Interviewer: What is the target, and where does the binder sit?

Designer: It is an RNase A-like domain-containing protein from Actinomycetes. A 70-residue minibinder lays two helices across a patch of its loops, strands and helices. All structures and effects here come from comparing computed predictions, not from measurements.

Interviewer: The target sequence is: MLAGETPILVHNCNNLAGDVAKFPGQAHALDEHVNVSQQQATALAARKGGPNGVFLDAQTAQQVVDYGLAGNEKRVNTWLRGSERQLTIKGSLGANNPIGWAAHPDGRITPTSNQYTMVLQRQKGHAGGYFVLTAYPR

The starting binder is: QSPAELSREIKALRIEANIRSRIFSHALDEFQEAERSGRRSASANRRAKRAMFEFKHVLERLDSAEREAQ

Computed backbone of the complex, before any changes:
């Protein structure tokens, strides 16, 4: 369960739904990896030729993103002082609990591991200087 | 465990994995329908999480047995 391992740091409060609302057509964690039916996820997997991970629910997705940001604060701050447009963070949660599922191009649905990927996109003027472009379990 | 015993175990785990896959798929559909209808359901969420955990457990057992058979 994620609830007991979700430290919130002052500079890492992120709102995935808010990012999608402010950056439509760019921020897509909810559209591809959270609020996605089994059929939609399978279509995404088929298009890209590989699995499409989906967090079990929006709360799980937000908790994973919060966890990843909290654990990578120095890395994010260093990246923000540089010039690269994106930062990719890969990590895993401490417990061996599945945090989501994956659709495969062949229609199979399987649980993911406790690993995740998230991508931050630099955005001057936005709170914290970035938004979450995407995040998914893997 | 003998090769014959391992073969039988793998067959049984494949059957169980198919059952757990269908249980998870149904539980996930029920949870997602509740979300879409605006009626969040803690029980549907718990059932989906439990089904996902049970499915993952069977897949891990199957993977372990198949590696042993190689």
């Amino acid at each position: 369960m994620l609830a007991g391992e979700t430290p919130i740091l002052v500079h890492n409060c992120n709102n995935l739904a808010g990012d999608v609302a402010k950056f439509p057509g760019q921020a897509h964690a909810l559209d591809e990896h959270v609020n996605v039916s089994q059929q939609q996820a399978t279509a995404l997997a088929a298009r890209k030729g590989g699995p499409n991970g989906v967090f079990l629910d929006a709360q799980t997705a937000q908790q994973v993103v919060d966890y990843g940001l909290a654990g990578n604060e120095k890395r994010v701050n260093t990246w923000l002082r540089g010039s690269e447009r994106q930062l990719t963070i890969k990590g895993s949660l401490g417990a061996n609990n599945p945090i989501g599922w994956a659709a495969h191009p062949d229609g199979r649905i399987t649980p993911t591991s406790n690993q995740y990927t998230m991508v931050l996109q630099r955005q001057k003027g936005h709170a914290g200087g970035y938004f979450v472009l995407t995040a998914y379990p893997r | 465990q003998s090769p014959a015993e391992l073969s039988r175990e793998i067959k049984a785990l494949r059957i169980e994995a198919n059952i757990r896959s269908r249980i998870f798929s149904h539980a996930l559909d029920e949870f997602q329908e509740a979300e879409r209808s605006g009626r969040r359901s803690a029980s549907a969420n718990r059932r989906a999480k439990r089904a996902m955990f049970e499915f993952k457990h069977v897949l891990e057992r199957l993977d372990s047995a198949e590696r042993e058979a190689q």

Binder Phe24, in the first helix, rests on target Trp101 and Ile109. Might the F24L mutant be expected to bind more poorly?

Designer: Yes, far poorer binding is expected than for the parent, the best design so far. No reliable pose emerges, so I can only infer that leucine covers this hydrophobic patch too thinly in this parent.

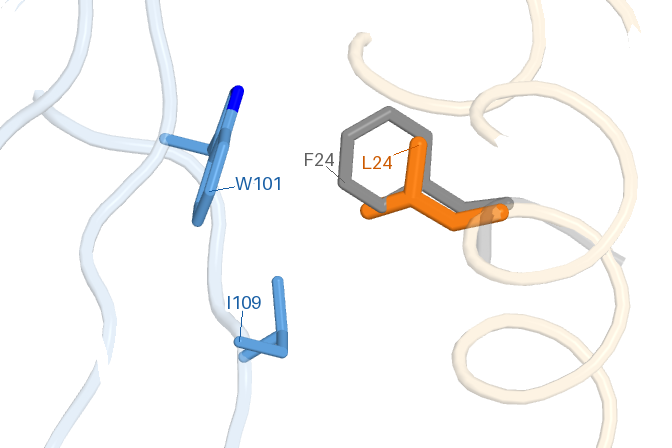
F24L overlaid on the parent's pose near target Trp101 and Ile109, with the old side chain gray, the new orange and target residues blue. Throughout, dashed lines are the polar contacts of just the one model drawn; only those that persist from model to model count as bonds in the text.

Interviewer: In the second helix, Lys56 lies against target Pro98 and Pro111, and Leu59 grazes Pro111. Your call on K56R/L59E: keep, cut or indifferent?

Designer: Indifferent; predicted binding is flat, so the parent stays. Arg56 retains Pro111, while Glu59 has no lasting contact. The lost contacts may contribute little.

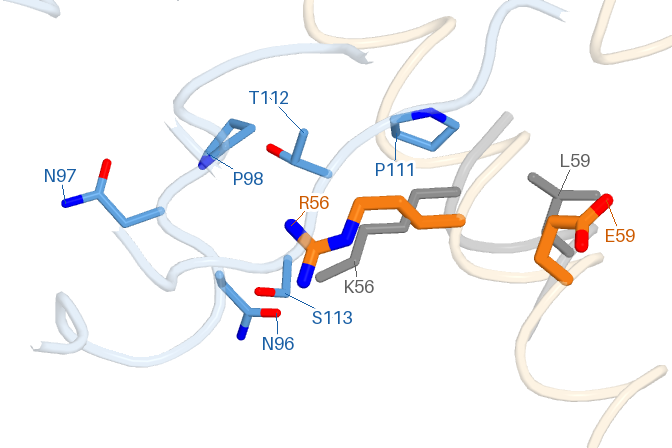
K56R/L59E near target Pro98 and Pro111.

Interviewer: Binder Phe31 sits against target Leu56 and Asp57. After F31Y, does the binder attach better?

Designer: Yes, it is predicted to attach far better, and this becomes the parent. Tyr31 preserves the packing and hydrogen-bonds to Asp57. Its hydroxyl probably gives that carboxylate a partner without sacrificing the ring.

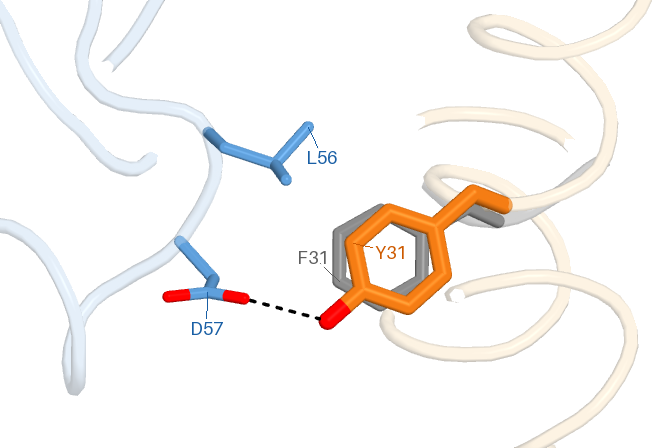
F31Y beside target Leu56 and Asp57.

Interviewer: Y31F/F55D removes that hydroxyl and replaces binder Phe55, which covers target Thr110 and Pro111. Might it bind more poorly?

Designer: Yes, much poorer binding is expected. Phe31 only brushes its neighbors, and Asp55 retains just Pro111. Reversing the earlier gain probably hurts, as may a charge against proline, but their shares are unknown.

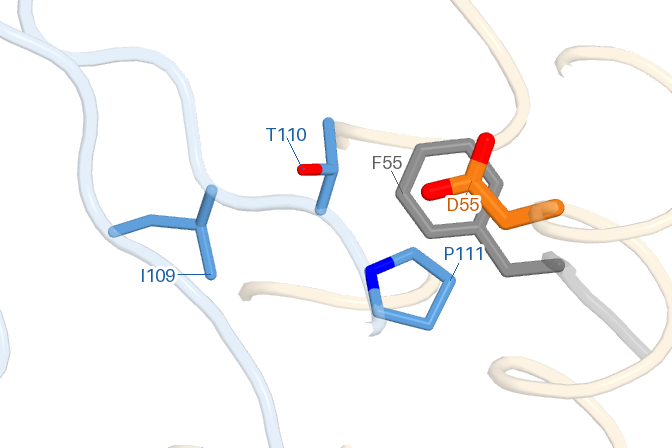
F55D near target Ile109, Thr110 and Pro111.

Interviewer: Q32Y/F55N replaces the same ring, plus Gln32, which hydrogen-bonds to the backbone of target Val36. Keep, cut or indifferent?

Designer: Cut; predicted binding worsens greatly. Tyr32 packs and hydrogen-bonds with target Leu56 and Trp101, but the Val36 bond goes, and Asn55 loses Thr110. Binder Leu28, Tyr31 and Lys49 also shed packing, so the losses may outweigh the gains.

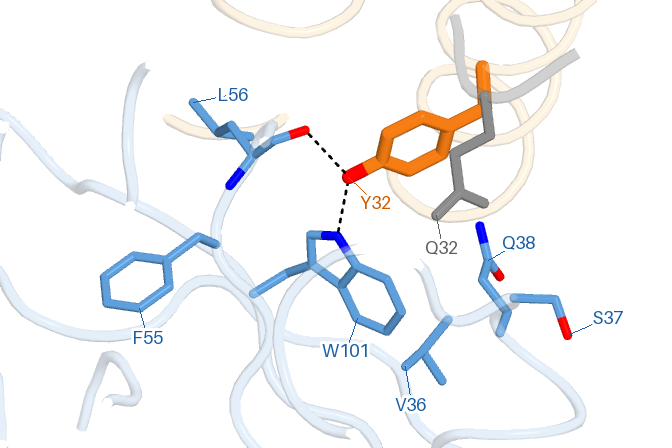
Q32Y among target Val36, Leu56 and Trp101.

Interviewer: Ser21, in the first helix, scarcely reaches target Ile109. Does S21E attach better?

Designer: Yes, modelled binding improves, making it the parent. Glu21 forms a salt bridge with target Arg108 and a hydrogen bond to the Ile109 backbone, while binder Asn18 also bonds to Arg108. Length and negative charge both seem to suit this strand.

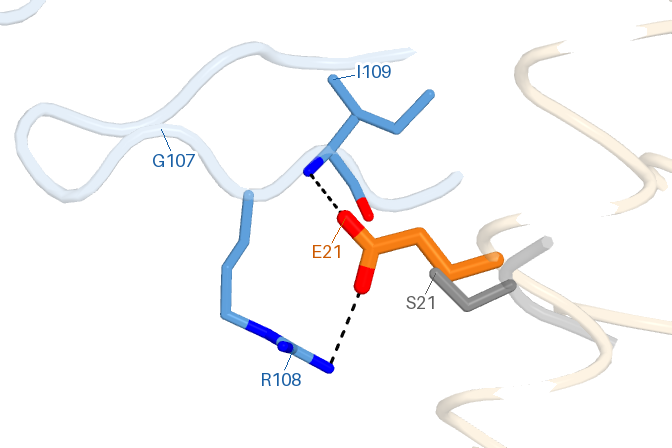
S21E beside target Arg108 and Ile109.

Interviewer: Binder Leu28 nestles against target Gln38 and Trp101. Would you expect L28F to bind more poorly?

Designer: Yes, far poorer binding is predicted, with no dependable pose. The ring may be too bulky for that space.

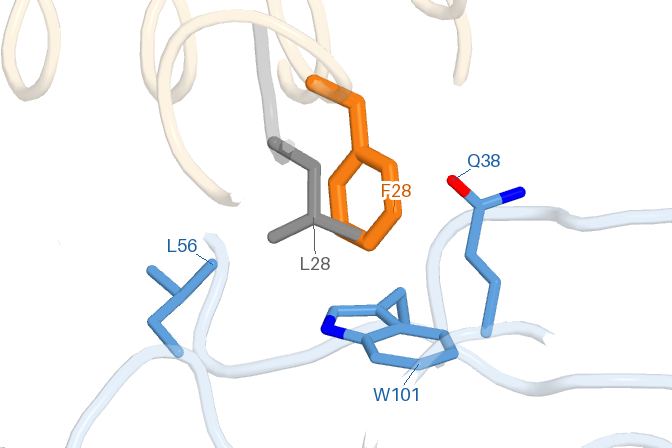
L28F near target Gln38, Leu56 and Trp101.

Interviewer: Binder Phe53 skims target Asn97. What is your call on F53M?

Designer: Indifferent; computed binding is about level. Met53 just reaches target Pro98, and binder Tyr31 loses its packing on Leu56. Position 53 looks peripheral.

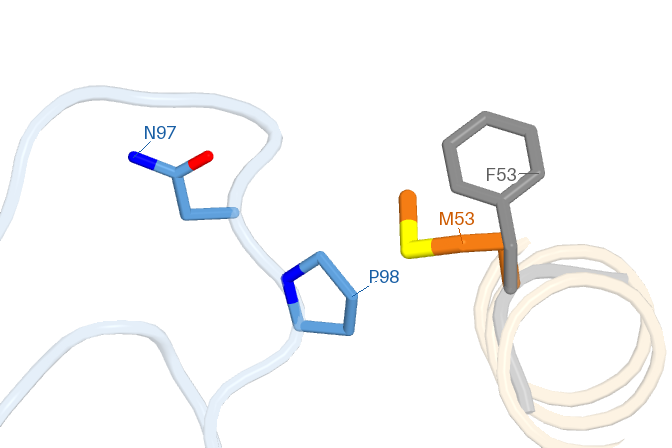
F53M beside target Asn97 and Pro98.

Interviewer: E21N replaces the glutamate that engages target Arg108 and Ile109. Does the binder attach better?

Designer: No, it is predicted to attach less well. Asn21 only grazes Ile109, and the salt bridge, backbone bond and binder Asn18's bond all vanish. That supports a need for reach, charge or both.

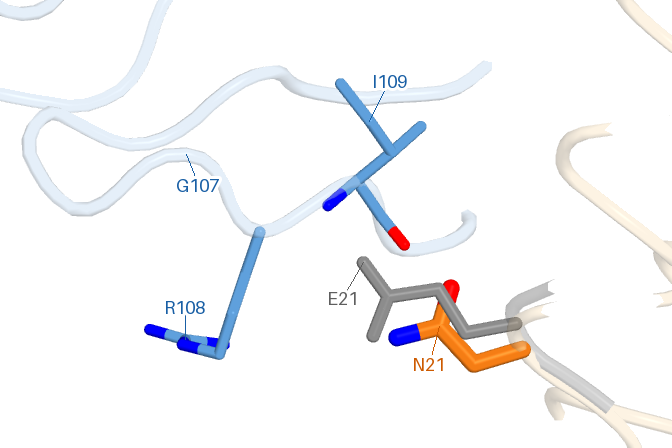
E21N near target Arg108 and Ile109.

Interviewer: In the second helix, Asn45 brushes target Leu56 and Asp57, while binder Lys56 rests on Pro111. Might N45R/K56Y bind more poorly?

Designer: No; it is expected to bind better, and both replacements join the parent. Arg45 forms a salt bridge with target Asp57 and hydrogen-bonds to Thr60. Tyr56 spreads over target Pro98, Pro111, Thr112 and Ser113 and bonds to Asn96, which binder Glu60 now also reaches. Charge pairing, broader packing or both could be responsible.

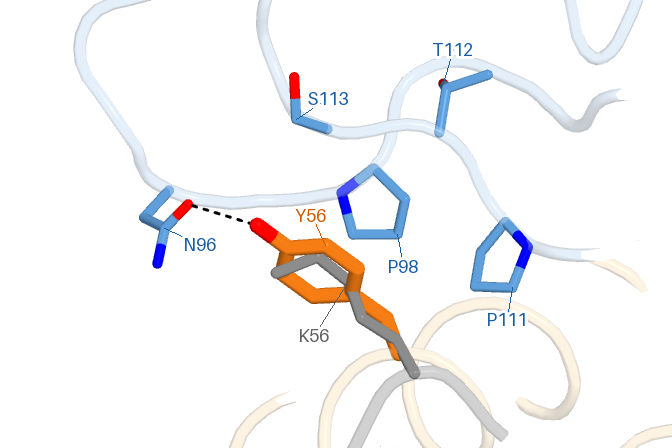
K56Y among target Asn96, Pro98, Pro111, Thr112 and Ser113.

Interviewer: Binder Leu28 still meets target Gln38 and Trp101, and Phe55 spans target Ile109 to Pro111. Keep or cut L28F/F55Y, or is it indifferent?

Designer: Cut; predicted binding worsens. Phe28 adds contact with target Leu56, and Tyr55 bonds to the Ile109 backbone, so contacts don't explain it. Given its earlier showing alone, L28F is the likelier cause.

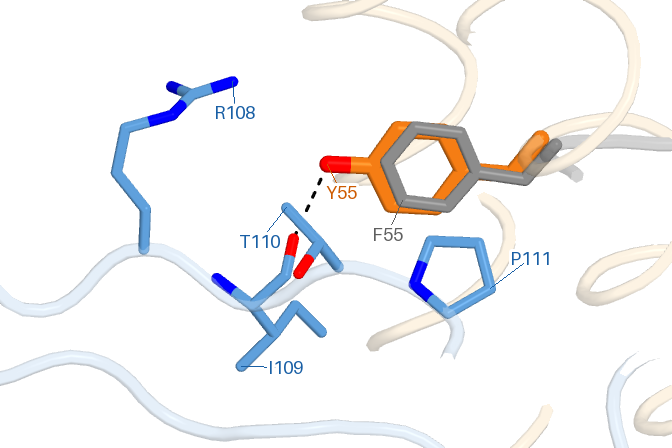
F55Y beside target Ile109, Thr110 and Pro111.

Interviewer: Binder Leu59 touches target Pro111, and Glu60 hydrogen-bonds to Asn96. Does L59I/E60Y attach better?

Designer: No, about as before in the prediction, so the parent stands. Ile59 retains Pro111, while Tyr60 hardly meets Asn96. The glutamate's bond seems dispensable.

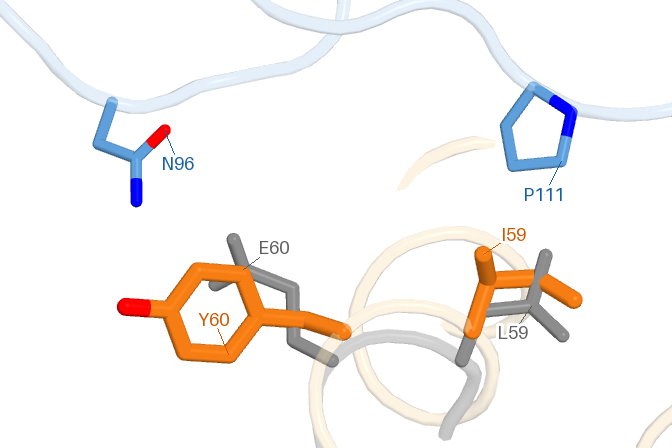
L59I/E60Y near target Asn96 and Pro111.

Interviewer: Binder Phe24 lies on target Trp101 and Ile109, and Arg45 holds Asp57 and Thr60. Might F24Y/R45K bind more poorly?

Designer: Yes, far poorer binding is expected. Tyr24 keeps the same partners. Lys45 retains the salt bridge but trades Thr60 for target Gln59 and Leu56, and other second-helix contacts drop away. A poorly accommodated hydroxyl or the loss of arginine's geometry could matter, though neither is isolated.

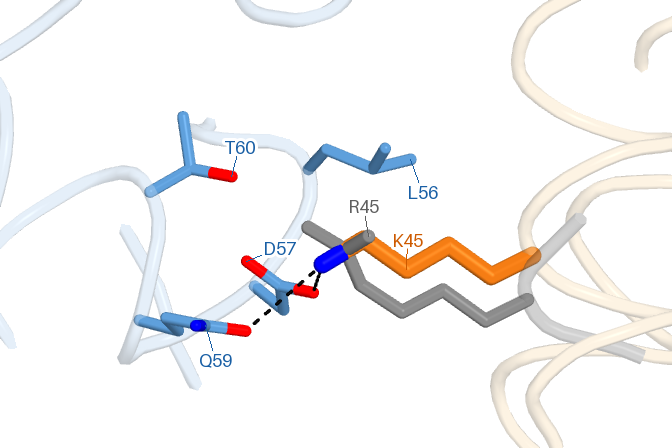
R45K among target Leu56, Asp57, Gln59 and Thr60.

Interviewer: F24L/Y56M replaces that same phenylalanine and the tyrosine spanning the target loops around Asn96 and Thr112. Your call?

Designer: Indifferent; predicted binding is flat, and the parent stays. Leu24 makes only glancing contacts, and Met56 keeps just the prolines. The contacts don't explain why F24L is tolerated now. Perhaps the interface gained since the start compensates, or binder Met52's new contact with target Trp101 does.

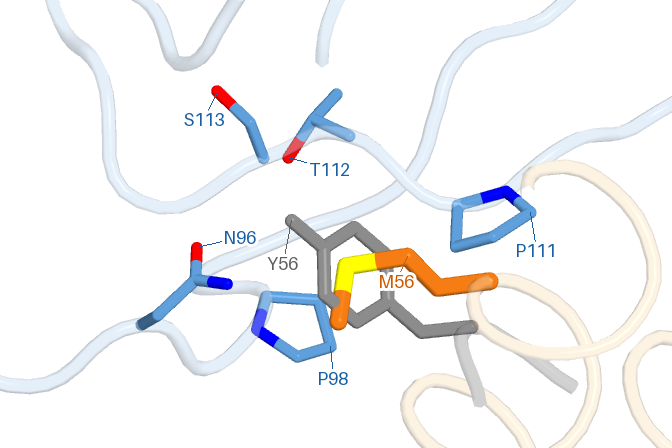
Y56M near target Asn96, Pro98 and Pro111.

Interviewer: Binder Tyr31 leans on target Leu56 and bonds to Asp57. After Y31D, is attachment better?

Designer: No, it is predicted to be weaker. Asp31 holds no stable contact. It lacks the ring's reach, and Asp57 probably repels it.

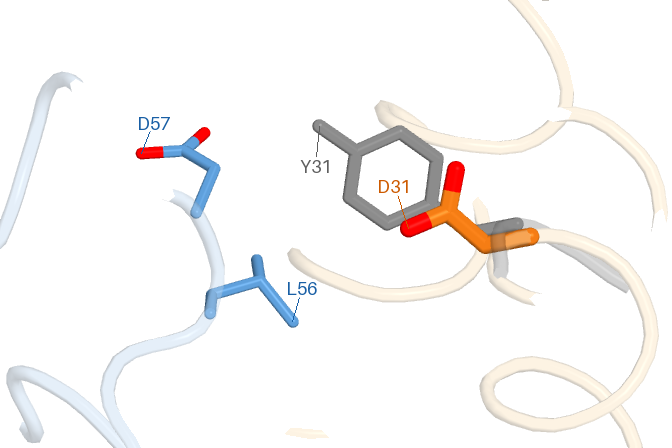
Y31D beside target Leu56 and Asp57.

Interviewer: Binder Asn18 hydrogen-bonds to target Arg108, and Phe53 now rests on Asn97 and Pro98. Might N18R/F53Q bind more poorly?

Designer: No; predicted binding is similar, and neither replacement is kept. Arg18 brings a like charge near Arg108, and Gln53 retains Pro98. Both probably lie at the rim, where side chains can adjust.

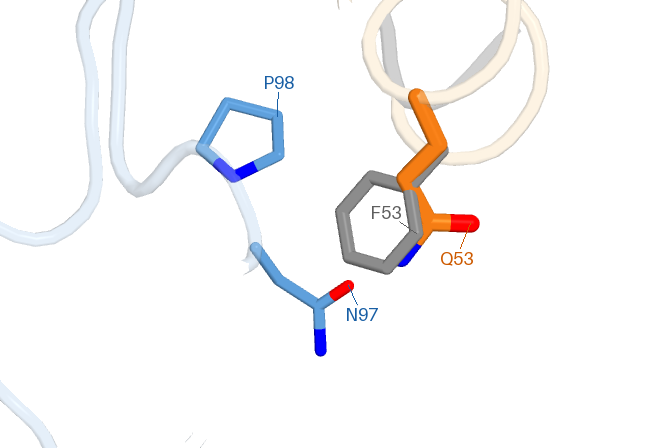
F53Q beside target Asn97 and Pro98.

Interviewer: Which design comes out best overall?

Designer: S21E/F31Y/N45R/K56Y, with a confidently modelled interface and far better predicted binding than the start. Its sequence is: QSPAELSREIKALRIEANIRERIFSHALDEYQEAERSGRRSASARRRAKRAMFEFYHVLERLDSAEREAQ

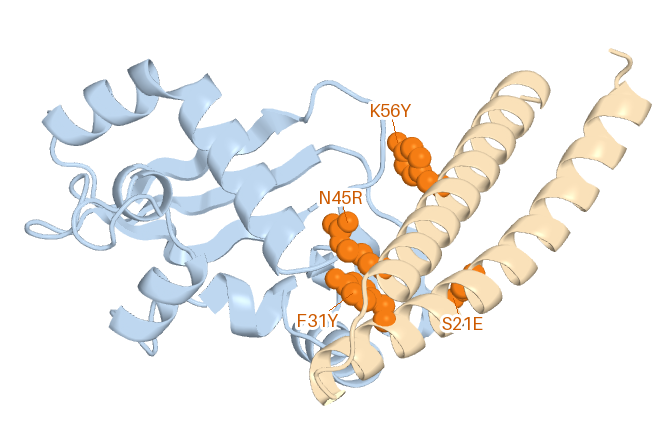
The final complex, with the target pale blue, the binder pale orange and side chains that differ from the start as orange spheres.

Interviewer: What does this target want from a binder?

Designer: The predictions favor hydrophobic packing bordered by matched polar groups. The clearest preferences are tyrosine at binder position 31, facing target Asp57, and glutamate at 21, facing Arg108. Arg45 and Tyr56 are favored as a pair.

They also favor retaining binder Phe24, Leu28 and Phe55 over target Trp101 and the stretch from Ile109 to Pro111, although leucine at 24 is tolerated in one combination. Binder Ser25 and Asp29 bond to target Gln38, but no mutant tests them. Positions 18, 53, 59 and 60 look permissive.

The predictions argue against phenylalanine at 28, aspartate at 31 and short neutral residues at 21. Small polar residues at 55, tyrosine at 32 and F24Y/R45K also look unfavorable, though that evidence comes only from paired replacements.